Side-chain swaps in a minibinder against a Bradyrhizobium DUF6894 protein

The target is a DUF6894 domain-containing protein from Bradyrhizobium sp., possibly a single domain of it.

Target sequence: MPRYFFNVYHDRALIDDEGEELPDKHTAWKEATMTTGQMLQSMDGSFLPGTEWRLEVTDEFANPLYVIHVIAEKPR

Starting minibinder, 72 residues: HKLSTLEILSIAALRSAGQIRHPEIRREALREARELAEEAERADEAGEDLEELERALFRLMRKPQRIAEAVN

The two are predicted to dock like this:
């Protein structure tokens, strides 16, 4: 079963060295969206304008498959 | 001020553990998540390396069943 890695970049890089065995890249995408949701909920309103948060999914060969960028900004 | 990765992971691990349906597993998972978050906070205050602890919290938030295994 393929292994996928979920790296998080915010104030520091959190590199996933264990990874997770998942059936395919579409399942990895679902996991990425769920993980992103959990992280945003846990910020509990402290995701301030000017803040960036990024999650990157790679396969076991380090090929990037998906990136989720969360960017908060204050318009004019 | 912005929340750090450590603070977000600690909150997320506790939230994930609290969502476990099985009461016995939930109670154990909450204990493990709290202990790990407290250990991480102490390491942060001491200026120690956080990578392993942050990775452990990340795993707990994503896979609550792994918390029950860590109790052993």

The site centres on a mostly hydrophobic patch of target residues F6, V8, L14, T35 and M39. Around it lie the target's H10 to R12 loop, an acidic stretch from D16 to E20, and helical residues including E31, Q38, S42 and M43. The binder meets this surface mainly with helices 1 and 3. All structures here are computed, and computation rather than measurement decides whether a swap strengthens, weakens or maintains binding. Each trial starts from, and is compared with, the best design so far, called the template.

1. L9I leaves predicted binding about the same, and the template stays. In binder helix 1, leucine rests against target L14 and M39, and isoleucine reaches the same residues. This spot appears to accept either shape of a medium-sized hydrophobic side chain.

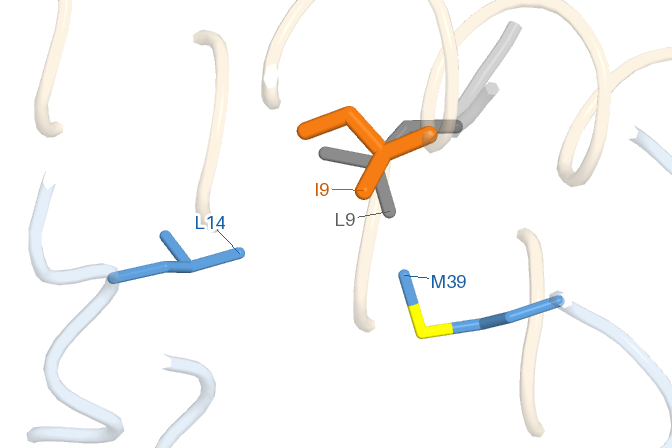
L9I beside target L14 and M39, with the old side chain in gray, the new one in orange and target residues in blue. The close-ups each come from a single predicted structure, whose polar contacts are dashed; the discussion ignores those that don't recur across predictions.

2. I11K gives a better predicted binder and becomes the template. Isoleucine in helix 1 sits against target S42, whereas lysine only grazes it, and the backbone of binder A12 loses its hydrogen bond to that serine. These contacts do not explain the gain, though a charged side chain may suit this polar edge of the site.

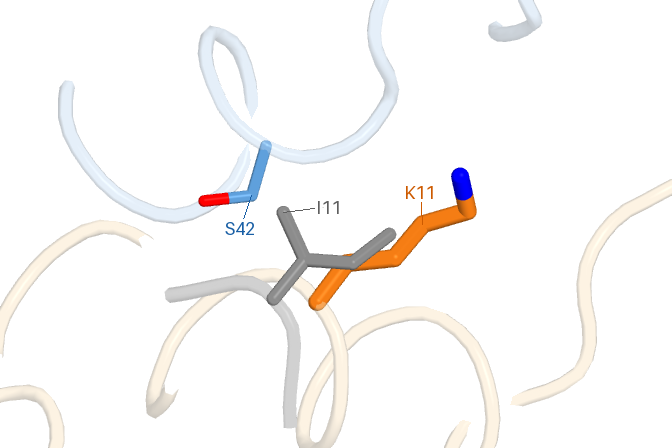
I11K next to target S42.

3. L3H, F58M and R59Y together are expected to hurt and are dropped. Binder L3 lies against target M43 and S46, with a backbone hydrogen bond to H10; histidine meets target L48 instead. In helix 3, M58 keeps the phenylalanine's contacts with target V8 and L14 but misses F6 and T35. Binder Y59 gives up the arginine's salt bridges to target D17 and E18. Thinner packing and lost charge pairing could both contribute.

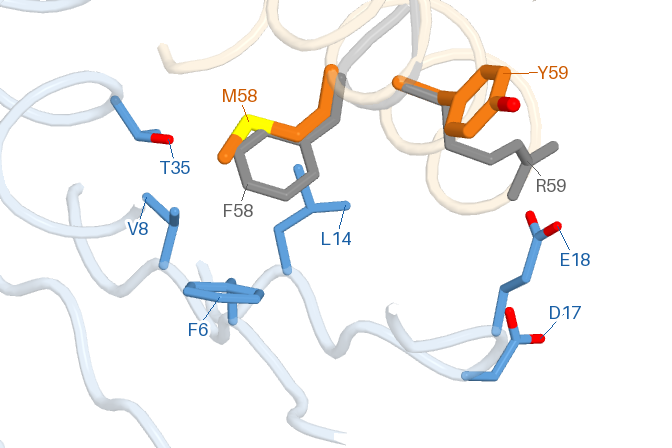
F58M and R59Y with target F6, V8, L14, D17, E18 and T35.

4. With R55Y, F58D and R59L, the design is far less likely to bind, by the model, and the template stands. The binder cannot be placed reliably, so its new contacts are unknown. The swaps remove arginines paired with target D17 and E18 and put a carboxylate where a ring covered the hydrophobic patch. Burying a negative charge beside an acidic loop is probably costly.

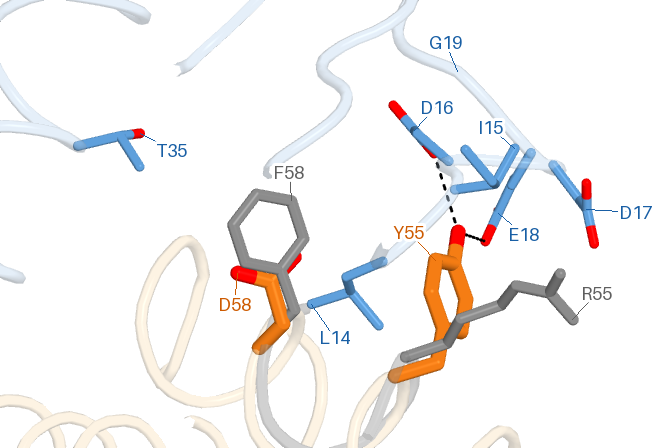
R55Y and F58D with target L14 through G19 and T35.

5. T5Y, S16T and P64F make a far better predicted binder, and all three enter the template. Binder T5 hydrogen-bonds to target D11; tyrosine instead lies along H10, R12 and L14 and bonds to the R12 backbone. Binder T16 settles against target Q38, which serine only brushed, and binder Q19 gains a hydrogen bond there. Position 64 makes no lasting target contact before or after. Elsewhere, binder F58 picks up target M39 as binder I8 leaves it. The tyrosine's broad cover of the loop is a plausible cause, but no swap is tested alone.

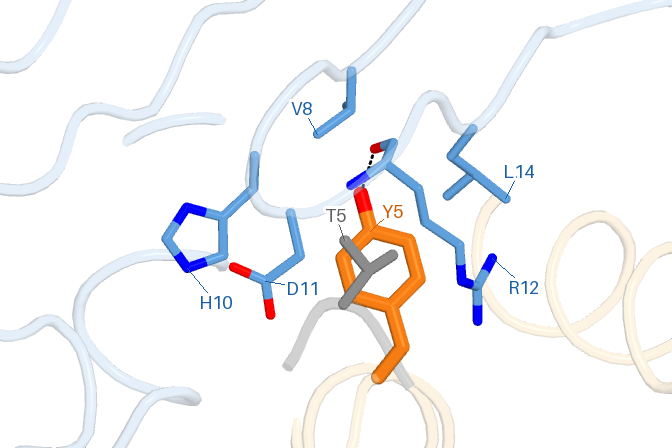
T5Y among target V8, H10, D11, R12 and L14.

6. The K2E, A12S and Q19E variant is predicted to bind more weakly and is set aside. Binder K2 forms a salt bridge with target D11, while glutamate merely skims S46. Binder S12 and E19 preserve the template's hydrogen bonds to target S42 and Q38, but binder Y5 loses its bond to the target R12 backbone. Charge reversal at position 2 may loosen the hold on this loop.

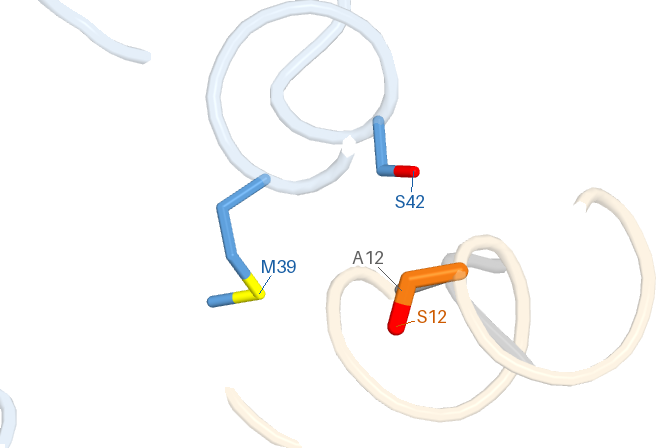
A12S near target M39 and S42.

7. R15A, F58I and R62D yield a far poorer predicted binder, which is not kept. No dependable arrangement of the complex emerges. In the template, binder R15 hydrogen-bonds to target Q41, binder F58 spans the hydrophobic patch, and binder R62 pairs with target D16, E20 and E31. Those acids would probably repel aspartate, and the other swaps remove bulk from the interface.

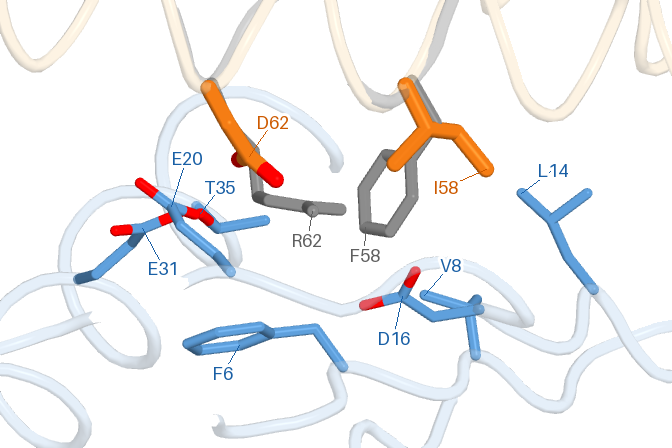
F58I and R62D, laid onto the earlier design's pose, with target F6, V8, L14, D16, E20, E31 and T35.

8. L6R and A37V are expected to help, and the template takes both. Neither binder position 6 in helix 1 nor 37 in helix 2 touches the target consistently, before or after, so contacts offer no explanation. Added positive charge facing an acidic target, or firmer packing within the binder, are possibilities.

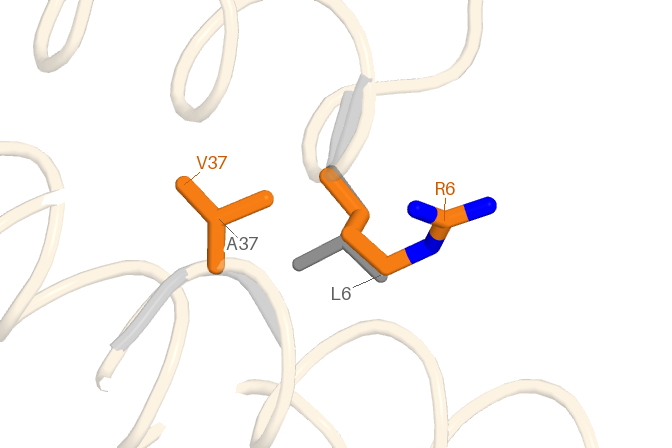
L6R and A37V, with no target residue close enough to draw.

9. R15W, Q19M and R55L are predicted to weaken binding greatly, so the template is unchanged. Binder W15 still leans on target Q41 but lacks the arginine's hydrogen bond, and binder M19 loses the bond to target Q38. Binder L55 trades a salt bridge with target D17 for contact with L14. Nonpolar contact seems a poor substitute for this set of polar links.

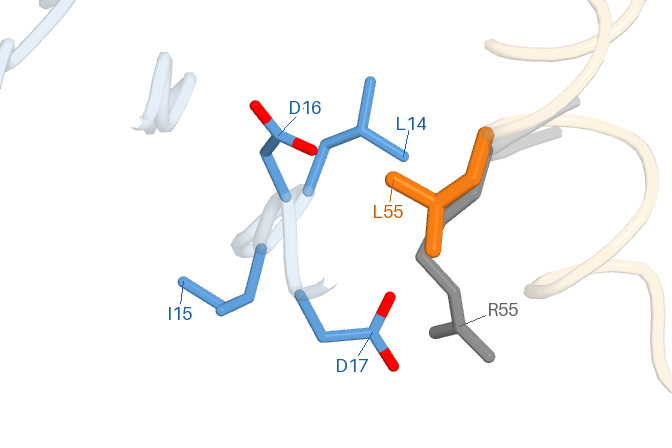
R55L beside target L14, I15, D16 and D17.

10. Combining R15V, F58V and R62L makes binding far less likely, by the model, and none is retained. The binder's placement is too uncertain to read contacts from. Valine presumably cannot span the target patch as phenylalanine does, and none of the new side chains can reproduce the arginines' polar bonds to target Q41, D16, E20 and E31.

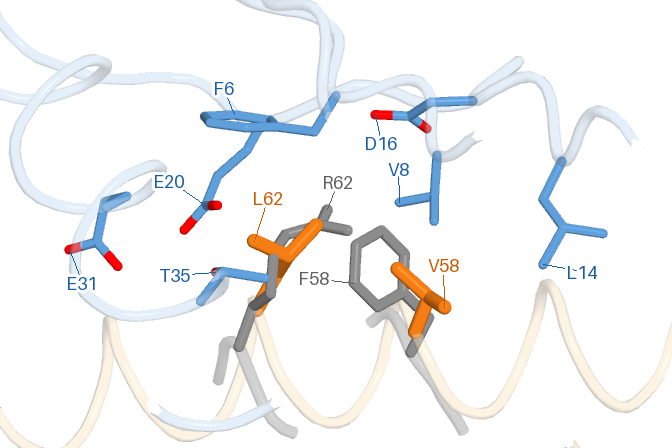
R62L and F58V with target F6, V8, L14, D16, E20, E31 and T35.

11. L3M makes little difference to predicted binding, and the template keeps leucine. Either side chain in this binder loop nestles against target M43 and S46, as might be expected of hydrophobic residues of similar size.

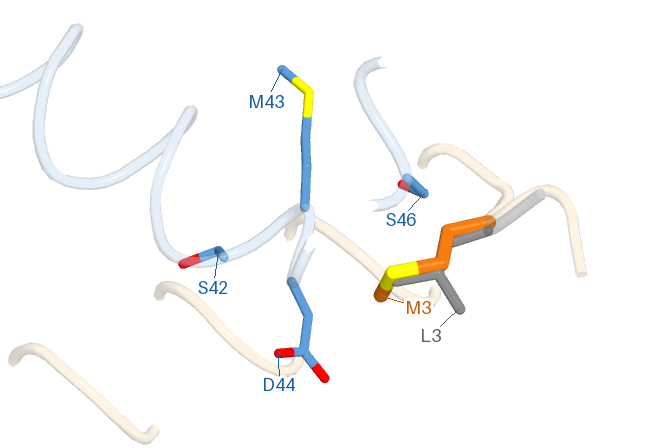
L3M near target S42, M43, D44 and S46.

12. R62F with R66L is predicted to bind about as well as the template, which stays. Salt bridges from these helix 3 arginines to target D16, E20 and E31 disappear, yet both new side chains lie against E20 and E31, and binder F62 retains contact with target F6. Binder R59 shifts a salt bridge from target D17 to D16 and bonds to the G19 backbone. Packing and this rearrangement may offset the lost charges.

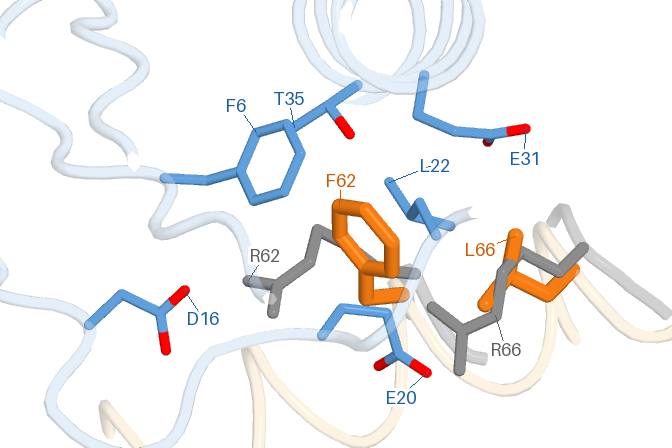
R62F and R66L with target F6, D16, E20, L22, E31 and T35.

13. L3F, I8L and E54P are expected to hurt badly and are discarded. Binder F3 hardly reaches target M43 and S46, where leucine sat closely, although binder L8 adds contact with target M39. Binder P54 loses the glutamate's salt bridge to target R12, and binder K2 parts from target D11. Proline lacks a backbone amide hydrogen and may also distort helix 3, but its share cannot be separated.

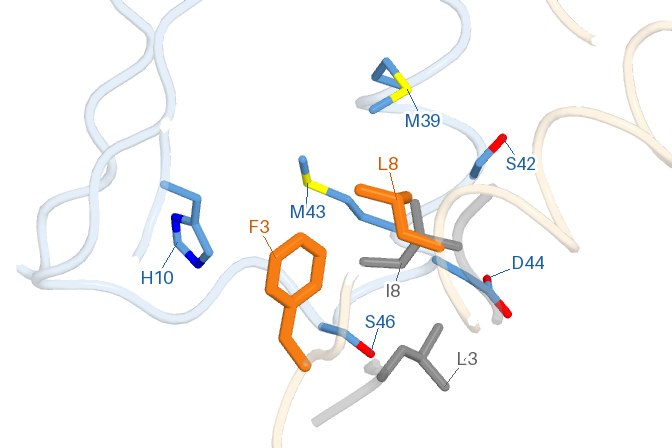
I8L and L3F with target H10, M39, S42, M43, D44 and S46.

14. K11R, F58L and M61P produce a much poorer predicted binder, and the template holds. Binder K11 by now forms a salt bridge with target D44, which arginine preserves. Binder L58 reaches target V8 and L14 but not F6, T35 or M39, and binder P61 gives up the methionine's contact with target Q38 and M39. A less well covered patch and a proline within helix 3 are the likelier causes.

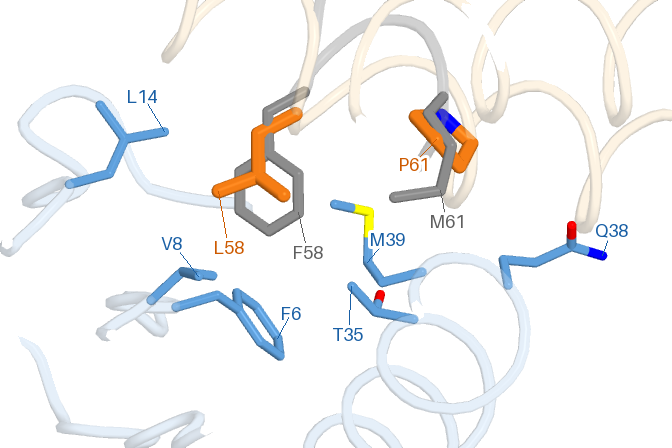
F58L and M61P with target F6, V8, L14, T35, Q38 and M39.

15. After Q19Y, R55Y and Q65Y, predicted binding is far weaker, and the swaps are not adopted. Binder Y19 loses the hydrogen bond to target Q38, and binder Y65 loses those to target T35. Binder Y55 spreads over target L14 to D16 and makes new hydrogen bonds, but forfeits the D17 salt bridge. Binder F58 also leaves target F6, suggesting that the bulky rings disturb the central fit.

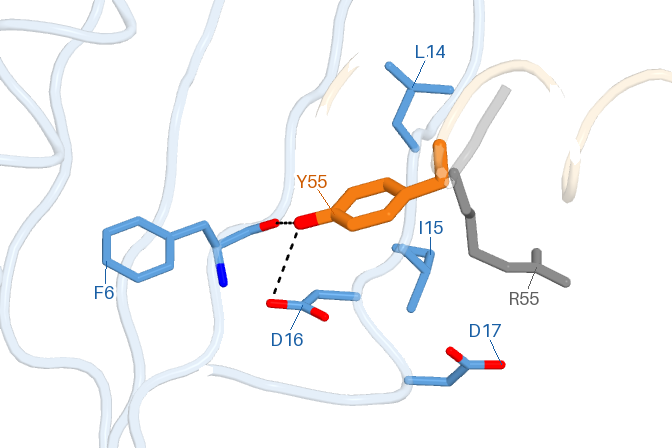
R55Y beside target F6, L14, I15, D16 and D17.

16. Y5W, F58W and R62M leave the design much less likely to bind, by the model, and are rejected. Binder W5 extends to target V8, M39 and W53 but loses the tyrosine's hydrogen bonds to the H10 and R12 backbone. Binder W58 exchanges target L14 for target L55 and bonds to the F6 backbone. Binder M62 has no salt bridges, and binder E69 comes near the like-charged target E31. Wider hydrophobic reach apparently fails to repay these polar costs.

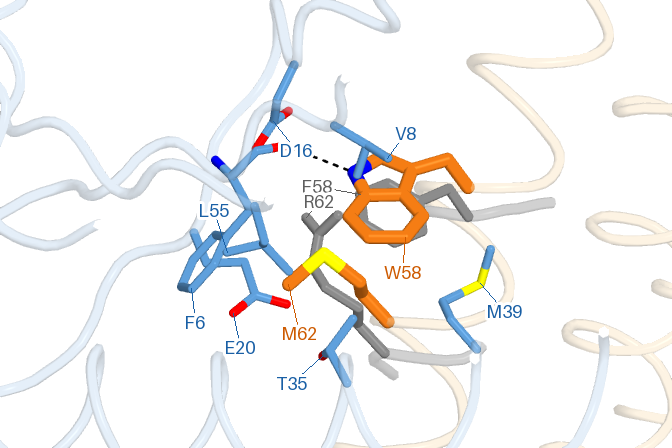
F58W and R62M with target F6, V8, D16, E20, T35, M39 and L55.

17. H1Q, I8T and Q19H are expected neither to help nor to hurt, leaving the template in place. Binder position 1 only grazes target S46 either way, and binder T8 keeps the isoleucine's contacts with target S42 and M43. Binder H19 loses the hydrogen bond to target Q38, which suggests that this bond is dispensable.

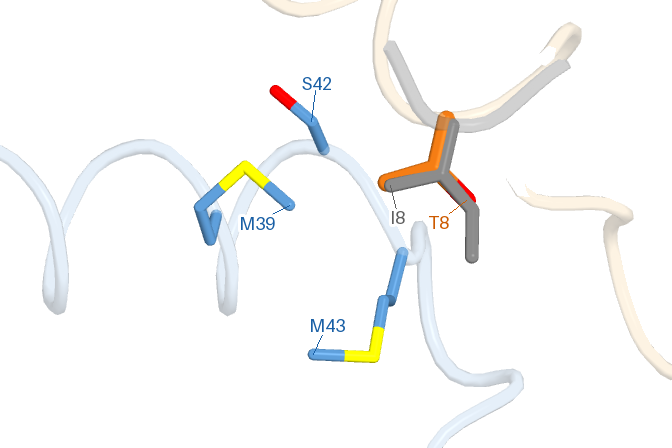
I8T next to target M39, S42 and M43.

18. R15S, E54D and F58G give a poorer predicted binder and are not carried forward. Binder S15 hydrogen-bonds to target Q38 in place of Q41, and binder D54 keeps the salt bridge to target R12. Glycine removes the ring's contact with the hydrophobic patch, the likeliest cost. The contacts do not explain why the decline is milder than in several trials with larger residues at 58.

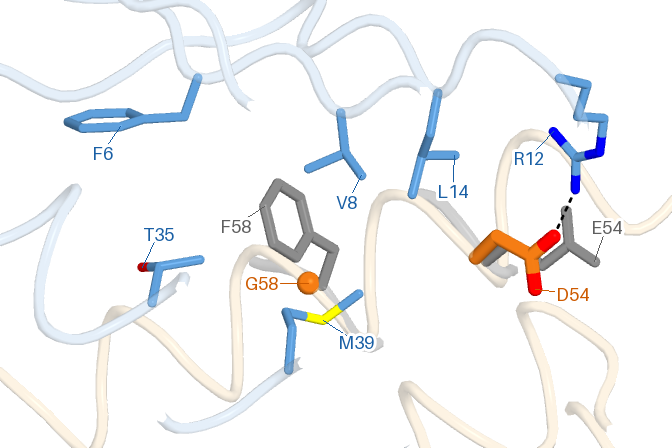
F58G and E54D with target F6, V8, R12, L14, T35 and M39.

The best design overall is the template from trial 8, carrying T5Y, L6R, I11K, S16T, A37V and P64F. It is a far better predicted binder than the start, and its interface is modelled with confidence.

Final sequence: HKLSYREILSKAALRTAGQIRHPEIRREALREARELVEEAERADEAGEDLEELERALFRLMRKFQRIAEAVN

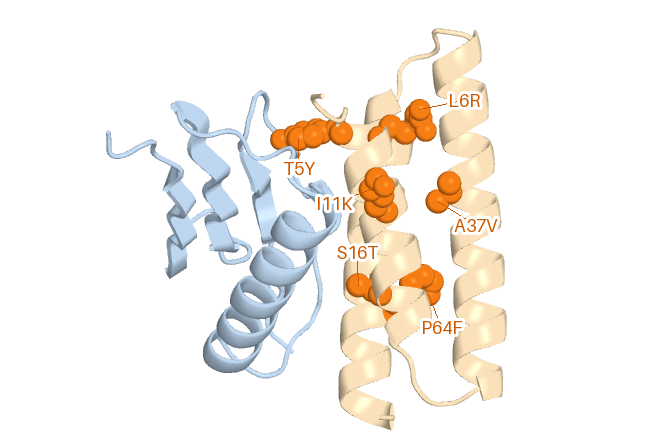
The whole final complex, with the target in pale blue, the binder in pale orange and side chains that differ from the start as orange spheres.

The predictions favor a hydrophobic centre with a polar rim. At the centre, binder F58 covers target F6, V8, L14, T35 and M39, supported by binder L9 and M61. Every variant replacing F58 is a poorer predicted binder, though each carries other swaps too. Binder positions 3 and 9 accept similar medium-sized hydrophobic residues, and 8 tolerates threonine.

On the rim, the favored binder has tyrosine at 5 for the target's H10 to R12 loop and threonine at 16 for target Q38, both introduced alongside F64. Lysine at 11, near target S42 and D44, is the only swap predicted to help on its own. Binder R15 supplies a hydrogen bond to target Q41, binder K2, R55 and R59 meet target acids, and an acid at binder 54 meets target R12. The arginines at 62 and 66 can jointly give way to phenylalanine and leucine. The predictions disfavor combinations that put acids at binder 2, 58 or 62, place proline at 54 or 61, or exchange several rim hydrogen bonds and salt bridges for hydrophobic or aromatic bulk.